# Minibinder design against a betaproteobacterial thioesterase domain-containing protein

The target is a thioesterase domain-containing protein from Betaproteobacteria.

Target sequence: MGLPHELGVRLRALAPQKVVAELRVKSAHLNRNRRVGGGVLMALADVMGAAGAIANRPLGFRGGTLESKTNFFAAGTGPVLIAVSVPLHIGRTTSVWQTTIRNKGGRVVAIVTQTQMSLPPSLRSNGADSE

Starting binder sequence: DDDDDDYIEKMTAIVFFFMGLDDLLEYAFNNDDDDDDDDDDEDEILDEISDDVDLDEVKKFKNLLEYLEYLEKNPEKLDKVDKAAKKYFKRINQ

Computed backbone of the complex, before any changes:
Amino acid sequence: MGLPHELGVRLRALAPQKVVAELRVKSAHLNRNRRVGGGVLMALADVMGAAGAIANRPLGFRGGTLESKTNFFAAGTGPVLIAVSVPLHIGRTTSVWQTTIRNKGGRVVAIVTQTQMSLPPSLRSNGADSE
Amino acid sequence: DDDDDDYIEKMTAIVFFFMGLDDLLEYAFNNDDDDDDDDDDEDEILDEISDDVDLDEVKKFKNLLEYLEYLEKNPEKLDKVDKAAKKYFKRINQ
Repeated sequence: MGLPHELGVRLRALAPQKVVAELRVKSAHLNRNRRVGGGVLMALADVMGAAGAIANRPLGFRGGTLESKTNFFAAGTGPVLIAVSVPLHIGRTTSVWQTTIRNKGGRVVAIVTQTQMSLPPSLRSNGADSE
Repeated sequence: DDDDDDYIEKMTAIVFFFMGLDDLLEYAFNNDDDDDDDDDDEDEILDEISDDVDLDEVKKFKNLLEYLEYLEKNPEKLDKVDKAAKKYFKRINQ
């Protein structure tokens, strides 16, 4: 299942130092209080961190989320959420991304910090470019 | 504005495609063990992708962003990669 595609995320910008996306809020995103569910916000942030990581890692490396922490500050509401992710650290095997999710009016809904792994192929056991 | 939406949708699909493929690309770019393992589904997916995406070409780029810049300058290839992404999403949604 392509979760980022199913979630309805639209990538507005992808650059080494910035990811910008929209989430068009759908009824499936809402909890019974008509607010975007916390799980949806966490999934959006994970898409953002993964996109930032893949924009910075060599092709053929694998990615994965090592750690994610979400602080929720306000209700997420339609019609769209705007997510902006910037790196706090970009290294060879890890990157750390801070994603701020806002309602259309600019109110902060959540802030997420994630550590993304950039895993070299097969532990580099193939000796790529052995010196 | 409508051209922007079409471009955003294609680039979104392509980025998500490559995000979903990272394990398969690692497999394809490394030496393949000709073992008798069970995972024929991965080989089948790679065969389908290879119809529309030249994986030897992809691996020559430093990262996804440089490949996306290349696709922007080569619309026929962009359309082929978009086609591959859509087939992939359809396959895994079923």

All complexes described here are computer models, and the binding outcomes are predicted from them rather than measured.

## Step 1

T12S/F29M/F61N/L65T leaves predicted binding about level with the starting design, which remains the baseline. In binder helix 1, S12 keeps the hydrogen bond to the backbone of target L11, while M29 loses most of the phenylalanine's contact with target L59 and G60. In helix 4, T65 gives up target L14 and A15 but adds a hydrogen bond to the A55 backbone, which may compensate. Loop residue 61 stays peripheral.

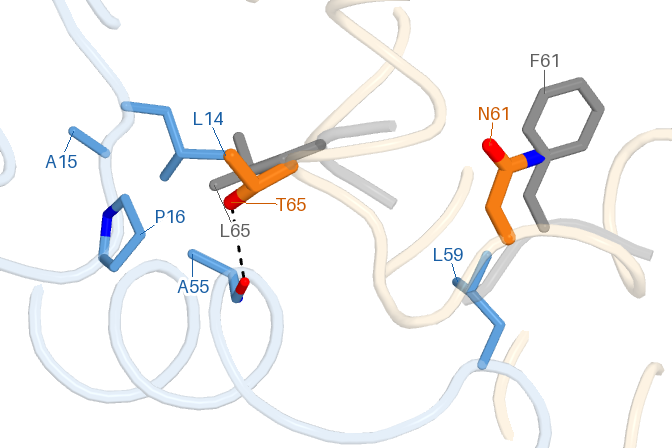
L65T and F61N near target L14, A15, P16, A55 and L59, with old side chains in gray, new ones in orange and target residues in blue. The close-ups each come from a single predicted structure, whose polar contacts are dashed; the text counts only contacts that most of the models share.

## Step 2

F18L/L64T/L68F/F89S is predicted to weaken binding. The small, polar T64 only grazes target I54, against which leucine rested, and S89 trades target H5 for M1. Binder residues 18 and 68 lose their faint contacts. The binder also shifts position, and its D22 loses a hydrogen bond to the target G63 backbone, so the cost may be spread across the interface.

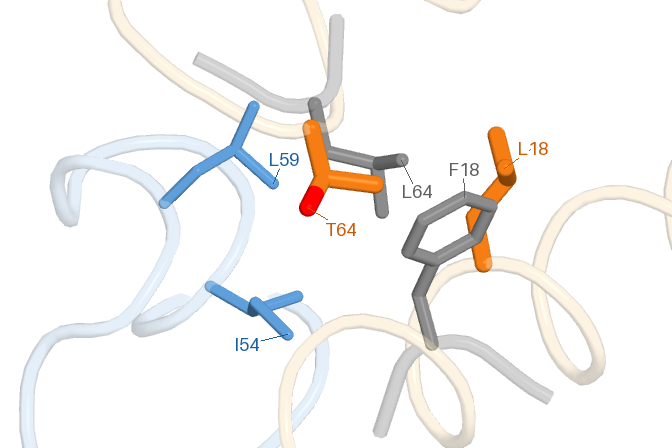
L64T and F18L beside target I54 and L59.

## Step 3

With E9A/V15T/F16G/F89Y, the binder is much less likely to bind, by the model. Binder F16 covers a largely nonpolar patch of target P4, H5, V9, L11 and V47, which glycine leaves almost bare. A9 loses the salt bridge to target R10, T15 loses target L14, and Y89 meets target G2 instead of H5. Removing the ring is a plausible cause, though it is not isolated.

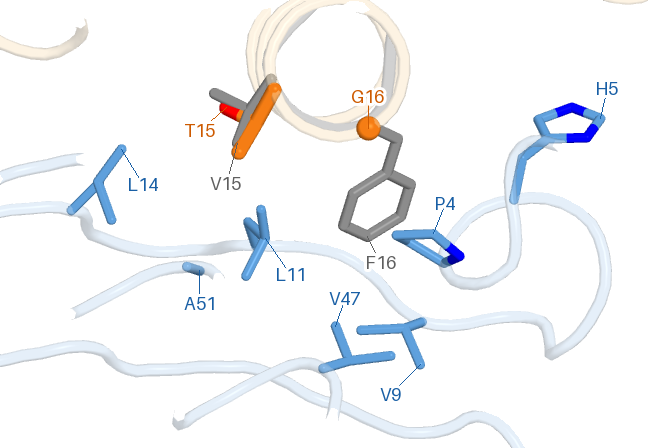
F16G and V15T with target P4, H5, V9, L11, L14, V47 and A51.

## Step 4

Weaker binding is predicted for F16W/M19V/D23W/L64F. Binder W16 fills much the same patch and hydrogen-bonds to the target V9 backbone, and F64 extends to target L14 and L59. However, the short V19 no longer reaches target A50 and A51, and W23 gives up the salt bridge to target R62. The added aromatic bulk apparently fails to offset these losses.

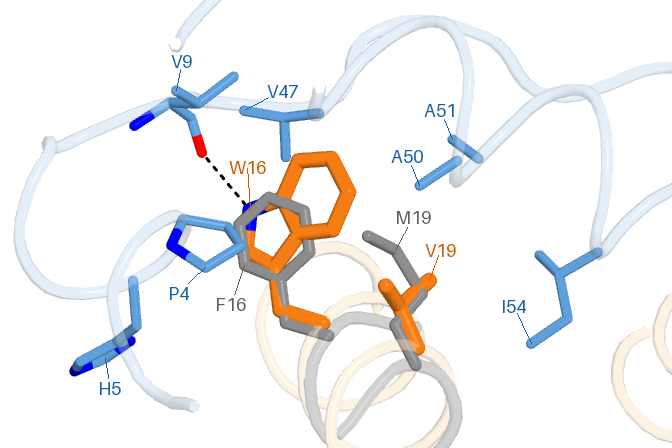
F16W and M19V among target P4, H5, V9, V47, A50, A51 and I54.

## Step 5

I8L/F16T/E26A/D51E makes little difference to predicted binding, and the baseline stands. Binder T16 retains only target P4, L8 keeps target R12 but not R10, and E51 lies off the interface. A26 still touches target R62 but loses the salt bridge to it and the hydrogen bond to target S122. New contacts from binder M11 and F18 may help, but they do not readily explain why so many losses are tolerated.

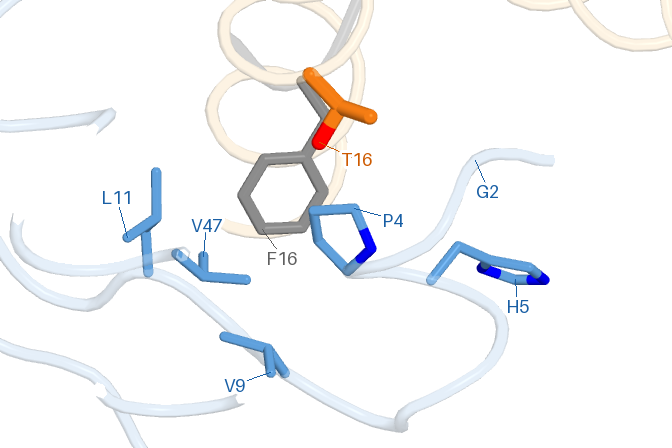
F16T facing target G2, P4, H5, V9, L11 and V47.

## Step 6

E9S/F16L/N30A/L64A is predicted to weaken binding sharply. Binder L16 reaches target P4 and H5 but not V9, L11 or V47. S9 replaces the salt bridge to target R10 with a hydrogen bond, A30 loses marginal contacts, and A64 offers less surface to target I54. Since the smaller T16 was tolerated in step 5, lost bulk at position 16 is unlikely to be the whole explanation.

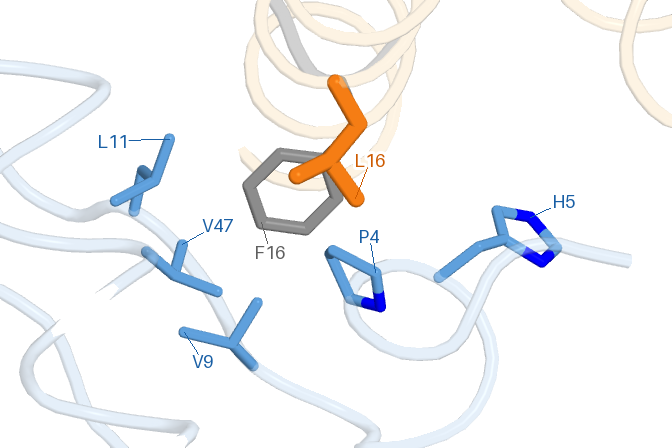
F16L with target P4, H5, V9, L11 and V47.

## Step 7

The model rates F16L/M19Q/D23P/E26L as less likely to bind. All four mutations lie in binder helix 1. L16 again covers only part of its patch, while Q19 places a polar amide against nonpolar target A50 and I54. P23 and L26 remove both salt bridges to target R62, and proline may also distort the helix.

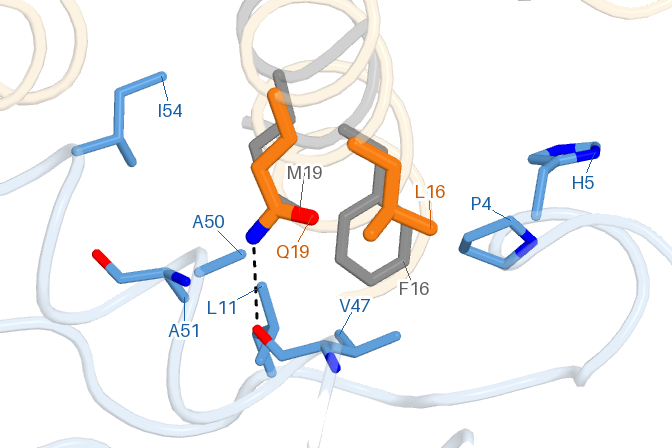
F16L and M19Q near target P4, H5, L11, V47, A50, A51 and I54.

## Step 8

I8R/E9F/F29M/F61W makes binding far less likely, by the model, and the binder cannot be placed reliably. In the baseline, binder I8 lies against target R10 and R12, and E9 pairs with R10. Adding a positive charge there while removing a negative one could cause repulsion. Binder F29M was tolerated in step 1, whereas the effect of the bulky loop residue W61 is unknown.

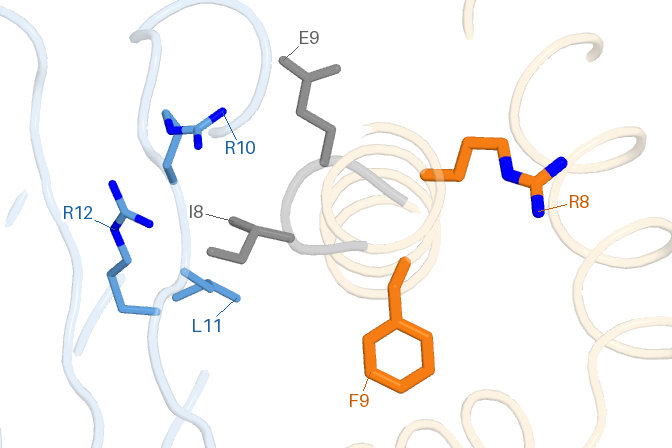
I8R and E9F near target R10, L11 and R12, with the variant overlaid on the earlier design's pose.

## Step 9

A large loss of binding is predicted for I8K/N30L/N63Q/N93I. The docked position is too uncertain to assign contacts. Binder K8 would again bring positive charge toward target R10 and R12, and I93, in helix 5, cannot make the asparagine's side-chain hydrogen bond to target E6. Binder loop residues 30 and 63 had only light contacts to lose.

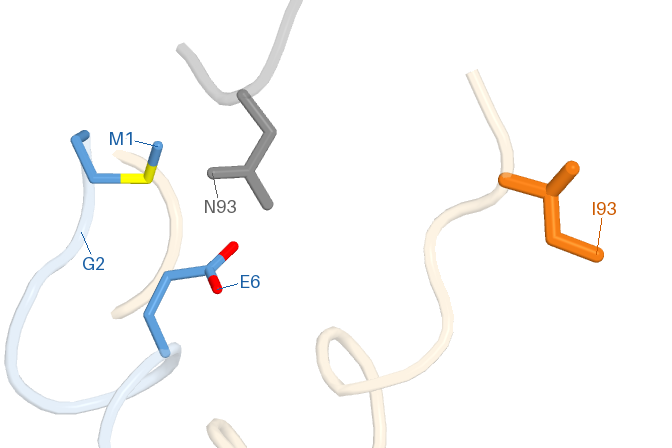
N93I near target M1, G2 and E6, with the variant superimposed on the earlier design's pose.

## Step 10

F16L/E26I/N31P/V58P is predicted to weaken binding. Binder L16 once more misses target V9, L11 and V47, and I26 touches target R62 without the glutamate's polar bonds. The two prolines, in a loop and in helix 3, make almost no target contact. They may act through the backbone, since binder F29 comes away from target L59 and G60.

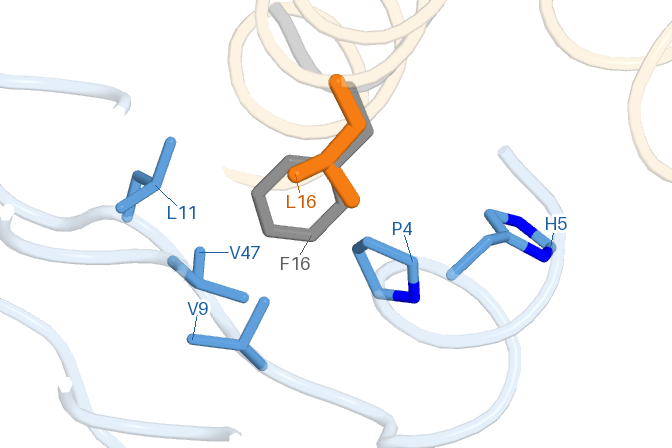
F16L set against target P4, H5, V9, L11 and V47.

## Step 11

D5E/G20L/D22E/N93S is predicted to strengthen binding and becomes the baseline. The longer binder E5 forms salt bridges with both target R10 and R12, although binder E9 loses its own to R10. E22 keeps the salt bridge to target R57 and the hydrogen bond to the G63 backbone, and now lies against I54. L20 adds contact with target M1 and probably stabilizes helix 1 better than glycine.

Binder S93 loses the hydrogen bond to target E6, so that bond appears dispensable. Binder M11 and F18 settle against target L11 and L59, respectively. No single mutation can be credited with the gain.

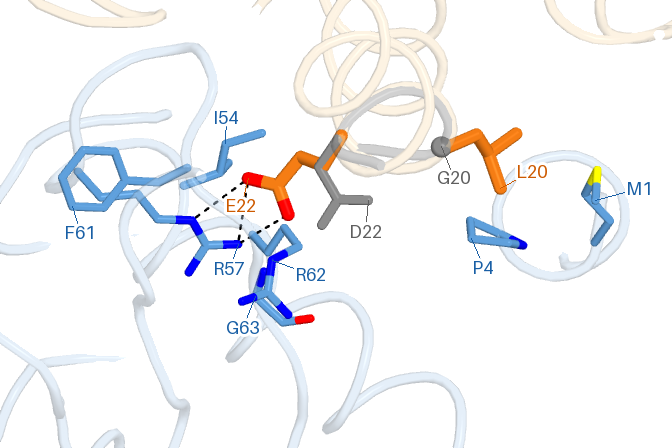
D22E and G20L with target M1, P4, I54, R57, F61, R62 and G63.

## Step 12

F16Y/F61Q/L64K/L65A is much less likely to bind than the new baseline, by the model, which finds no dependable placement. Binder K64 would put a charge beside target I54, and A65 shortens the side chain that covered target L14, A15, P16 and A55. Y16 adds a hydroxyl at a mostly nonpolar patch, while Q61 alters a peripheral loop. Several hydrophobic contacts are probably disrupted together.

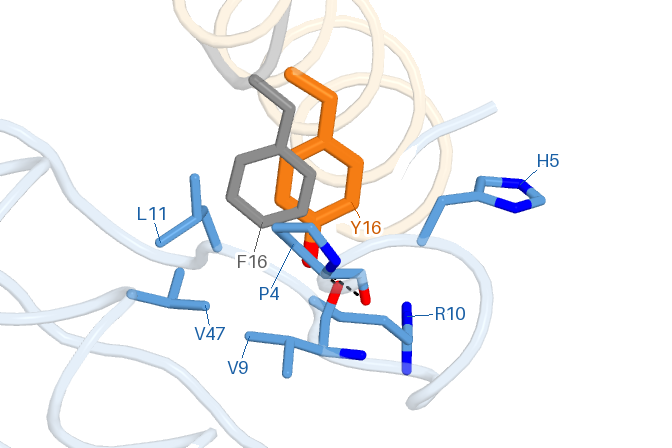
F16Y near target P4, H5, V9, R10, L11 and V47.

## Step 13

Predicted binding is essentially unchanged by D1S/I8L/E22A/D32G, and the mutations are not kept. Binder A22 loses the salt bridge to target R57, the hydrogen bond to G63 and the contact with I54. L8 retains target R12, and loop positions 1 and 32 stay clear of the target. Either the E22 contacts contribute little or the other mutations offset their loss.

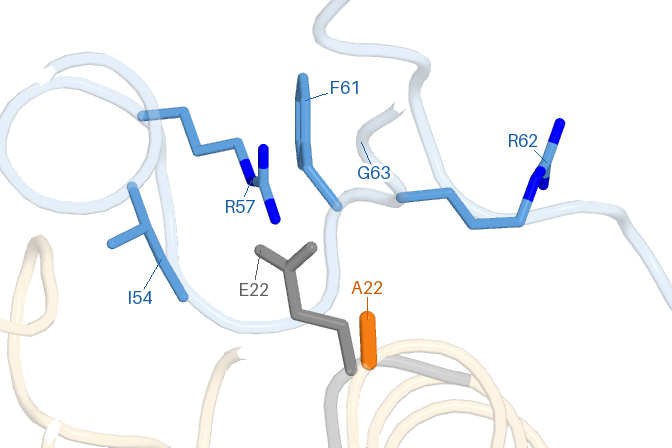
E22A beside target I54, R57, F61, R62 and G63.

## Step 14

E5N/E9Q/M11K/F16Y lowers the modeled likelihood of binding. Binder N5 replaces the salt bridges to target R10 and R12 with a hydrogen bond to R10, and Q9 remains marginal. K11 loses the methionine's contact with target L11. Y16 keeps target P4 and V47 but loses H5, V9 and L11, suggesting that the hydroxyl hinders the ring's fit.

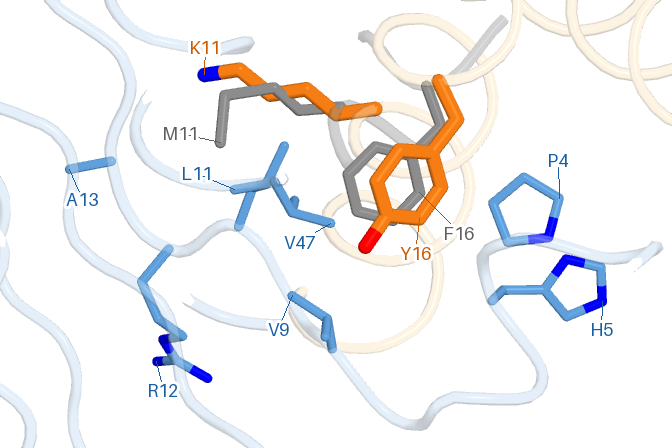
F16Y and M11K among target P4, H5, V9, L11, R12, A13 and V47.

## Step 15

E5L/E9K/E26D/N30F is about as likely to bind as the baseline, by the model, and is not adopted. Binder L5 rests against target R10 without salt bridges, and K9 brings a like charge close to that arginine. Farther along, D26 keeps the salt bridge to target R62 and adds a hydrogen bond to S122, binder D23 also pairs with R62, and F30 maintains contact with target P121. Gains at one end of helix 1 may balance losses at the other.

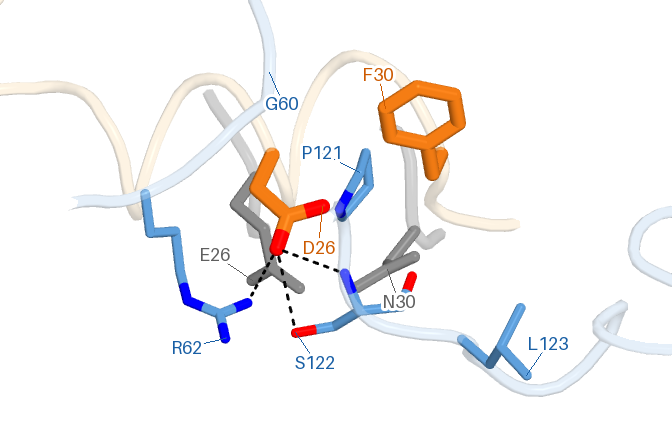
E26D and N30F with target G60, R62, P121, S122 and L123.

## Step 16

The prediction for F18W/D32S/D34E/L68N is weaker binding. The larger binder W18 loses target L59 and only brushes I54, and binder M11 comes away from target L11. Loop residues S32 and E34 make little or no contact. N68 remains at the fringe of target L14, but replacing leucine with asparagine could destabilize helix 4.

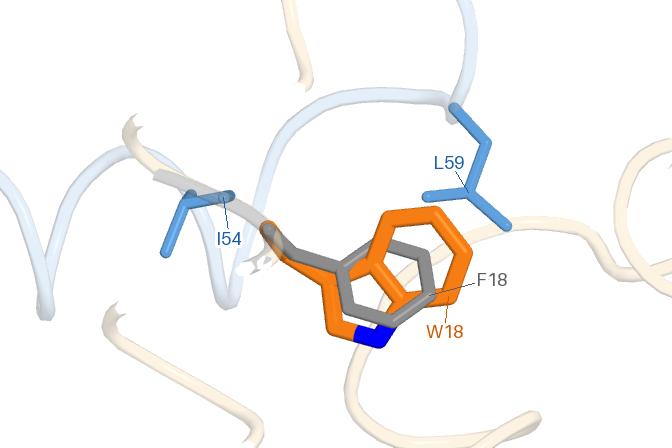
F18W next to target I54 and L59.

## Step 17

I8V/D32N/D34S/V58K is predicted to weaken binding substantially. Binder V8 still contacts target R10 and R12, residues 32 and 34 lie off the interface, and K58 loses only a glancing contact with target L59. Elsewhere, binder E22 loses its hydrogen bond to target G63, and F29 leaves target G60. These changes hardly explain so large a drop, though reduced negative charge may matter against an arginine-rich surface.

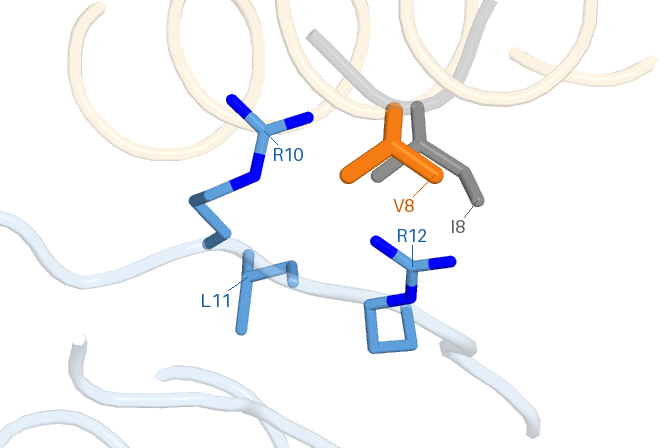
I8V with target R10, L11 and R12.

## Step 18

D3S/I8L/E26A/K80N is more likely to bind, by the model, and is carried forward as the baseline. Binder L8 keeps only target R12, A26 keeps only a nonpolar contact with target R62, and S3 and N80 lie away from the target. The contacts do not explain the gain. Leucine and alanine both favor helices, so a steadier helix 1 is one possibility. The same pair appeared in step 5 and may have masked a cost of F16T.

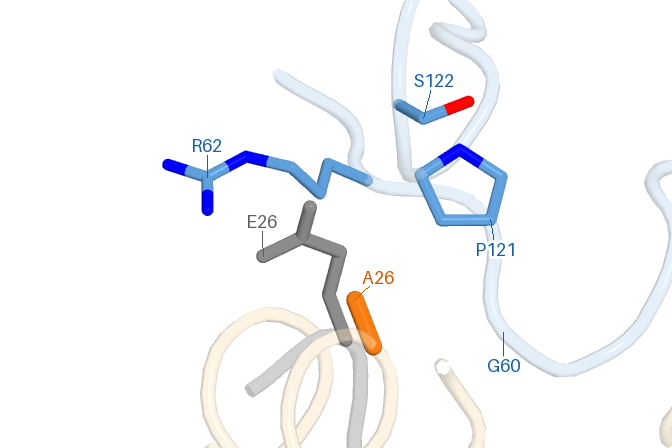
E26A near target G60, R62, P121 and S122.

## Step 19

E5N/M19V/A26M/I92V is predicted to weaken binding and is not kept. Binder N5 loses the salt bridge to target R12, and V19 still meets target A50 and I54 with a smaller side chain. Both V92 and binder F16 lose target H5, and binder K62 loses a backbone hydrogen bond to target L59. M26 spreads across target G60, F61, R62 and P121, apparently without making up for these losses.

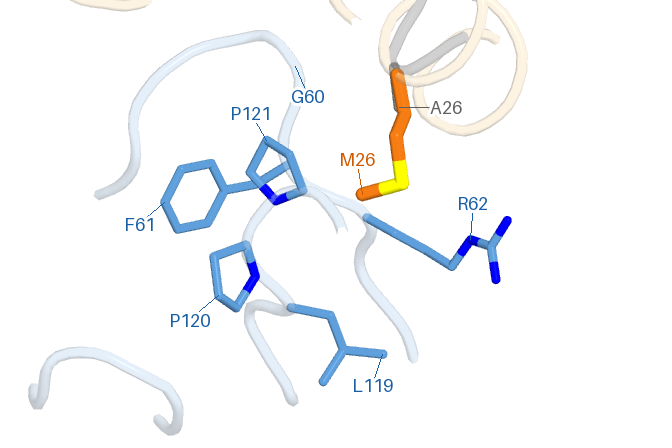
A26M with target G60, F61, R62, L119, P120 and P121.

## Final design and what the predictions favor

The best design comes from step 18 and differs from the start by D3S/D5E/I8L/G20L/D22E/E26A/K80N/N93S. It is predicted to bind much more strongly than the starting design, and its interface is modeled with confidence.

Final binder sequence: DDSDEDYLEKMTAIVFFFMLLEDLLAYAFNNDDDDDDDDDDEDEILDEISDDVDLDEVKKFKNLLEYLEYLEKNPEKLDNVDKAAKKYFKRISQ

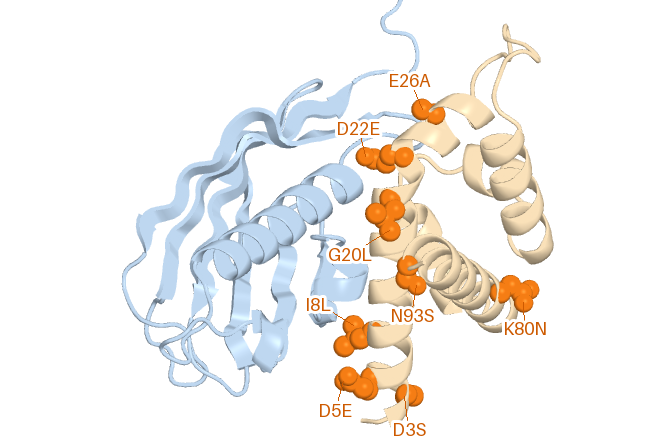
The final complex, with the target in pale blue, the binder in pale orange and side chains that differ from the start as orange spheres.

Because mutations were always tested in groups, preferences at individual positions are inferences. The predictions favor a hydrophobic face on binder helix 1, with F16 over target P4, H5, V9, L11 and V47, M19 against A50 and I54, and F18 against L59. Every replacement at 16 accompanies weaker predicted binding except threonine in one combination, and all replacements at 18 and 19 do. Binder L20 extends this face toward target P4, while T12 hydrogen-bonds to the target L11 backbone, a role serine can also fill.

In binder helix 4, the predictions favor leucine at 64 against target I54, with no smaller, aromatic or charged alternative faring as well. L65 covers target L14, A15, P16 and A55, where threonine is tolerated. In helix 5, F89 and I92 rest against target H5.

Around this core, acidic binder residues suit the target's arginines: E5 pairs with R12, E22 with R57 and D23 with R62. Not every salt bridge is needed, and the best design has alanine at 26 and leucine at 8. The predictions argue against positive charge at binder position 8, prolines within the helices, and changes that thin several hydrophobic contacts at once.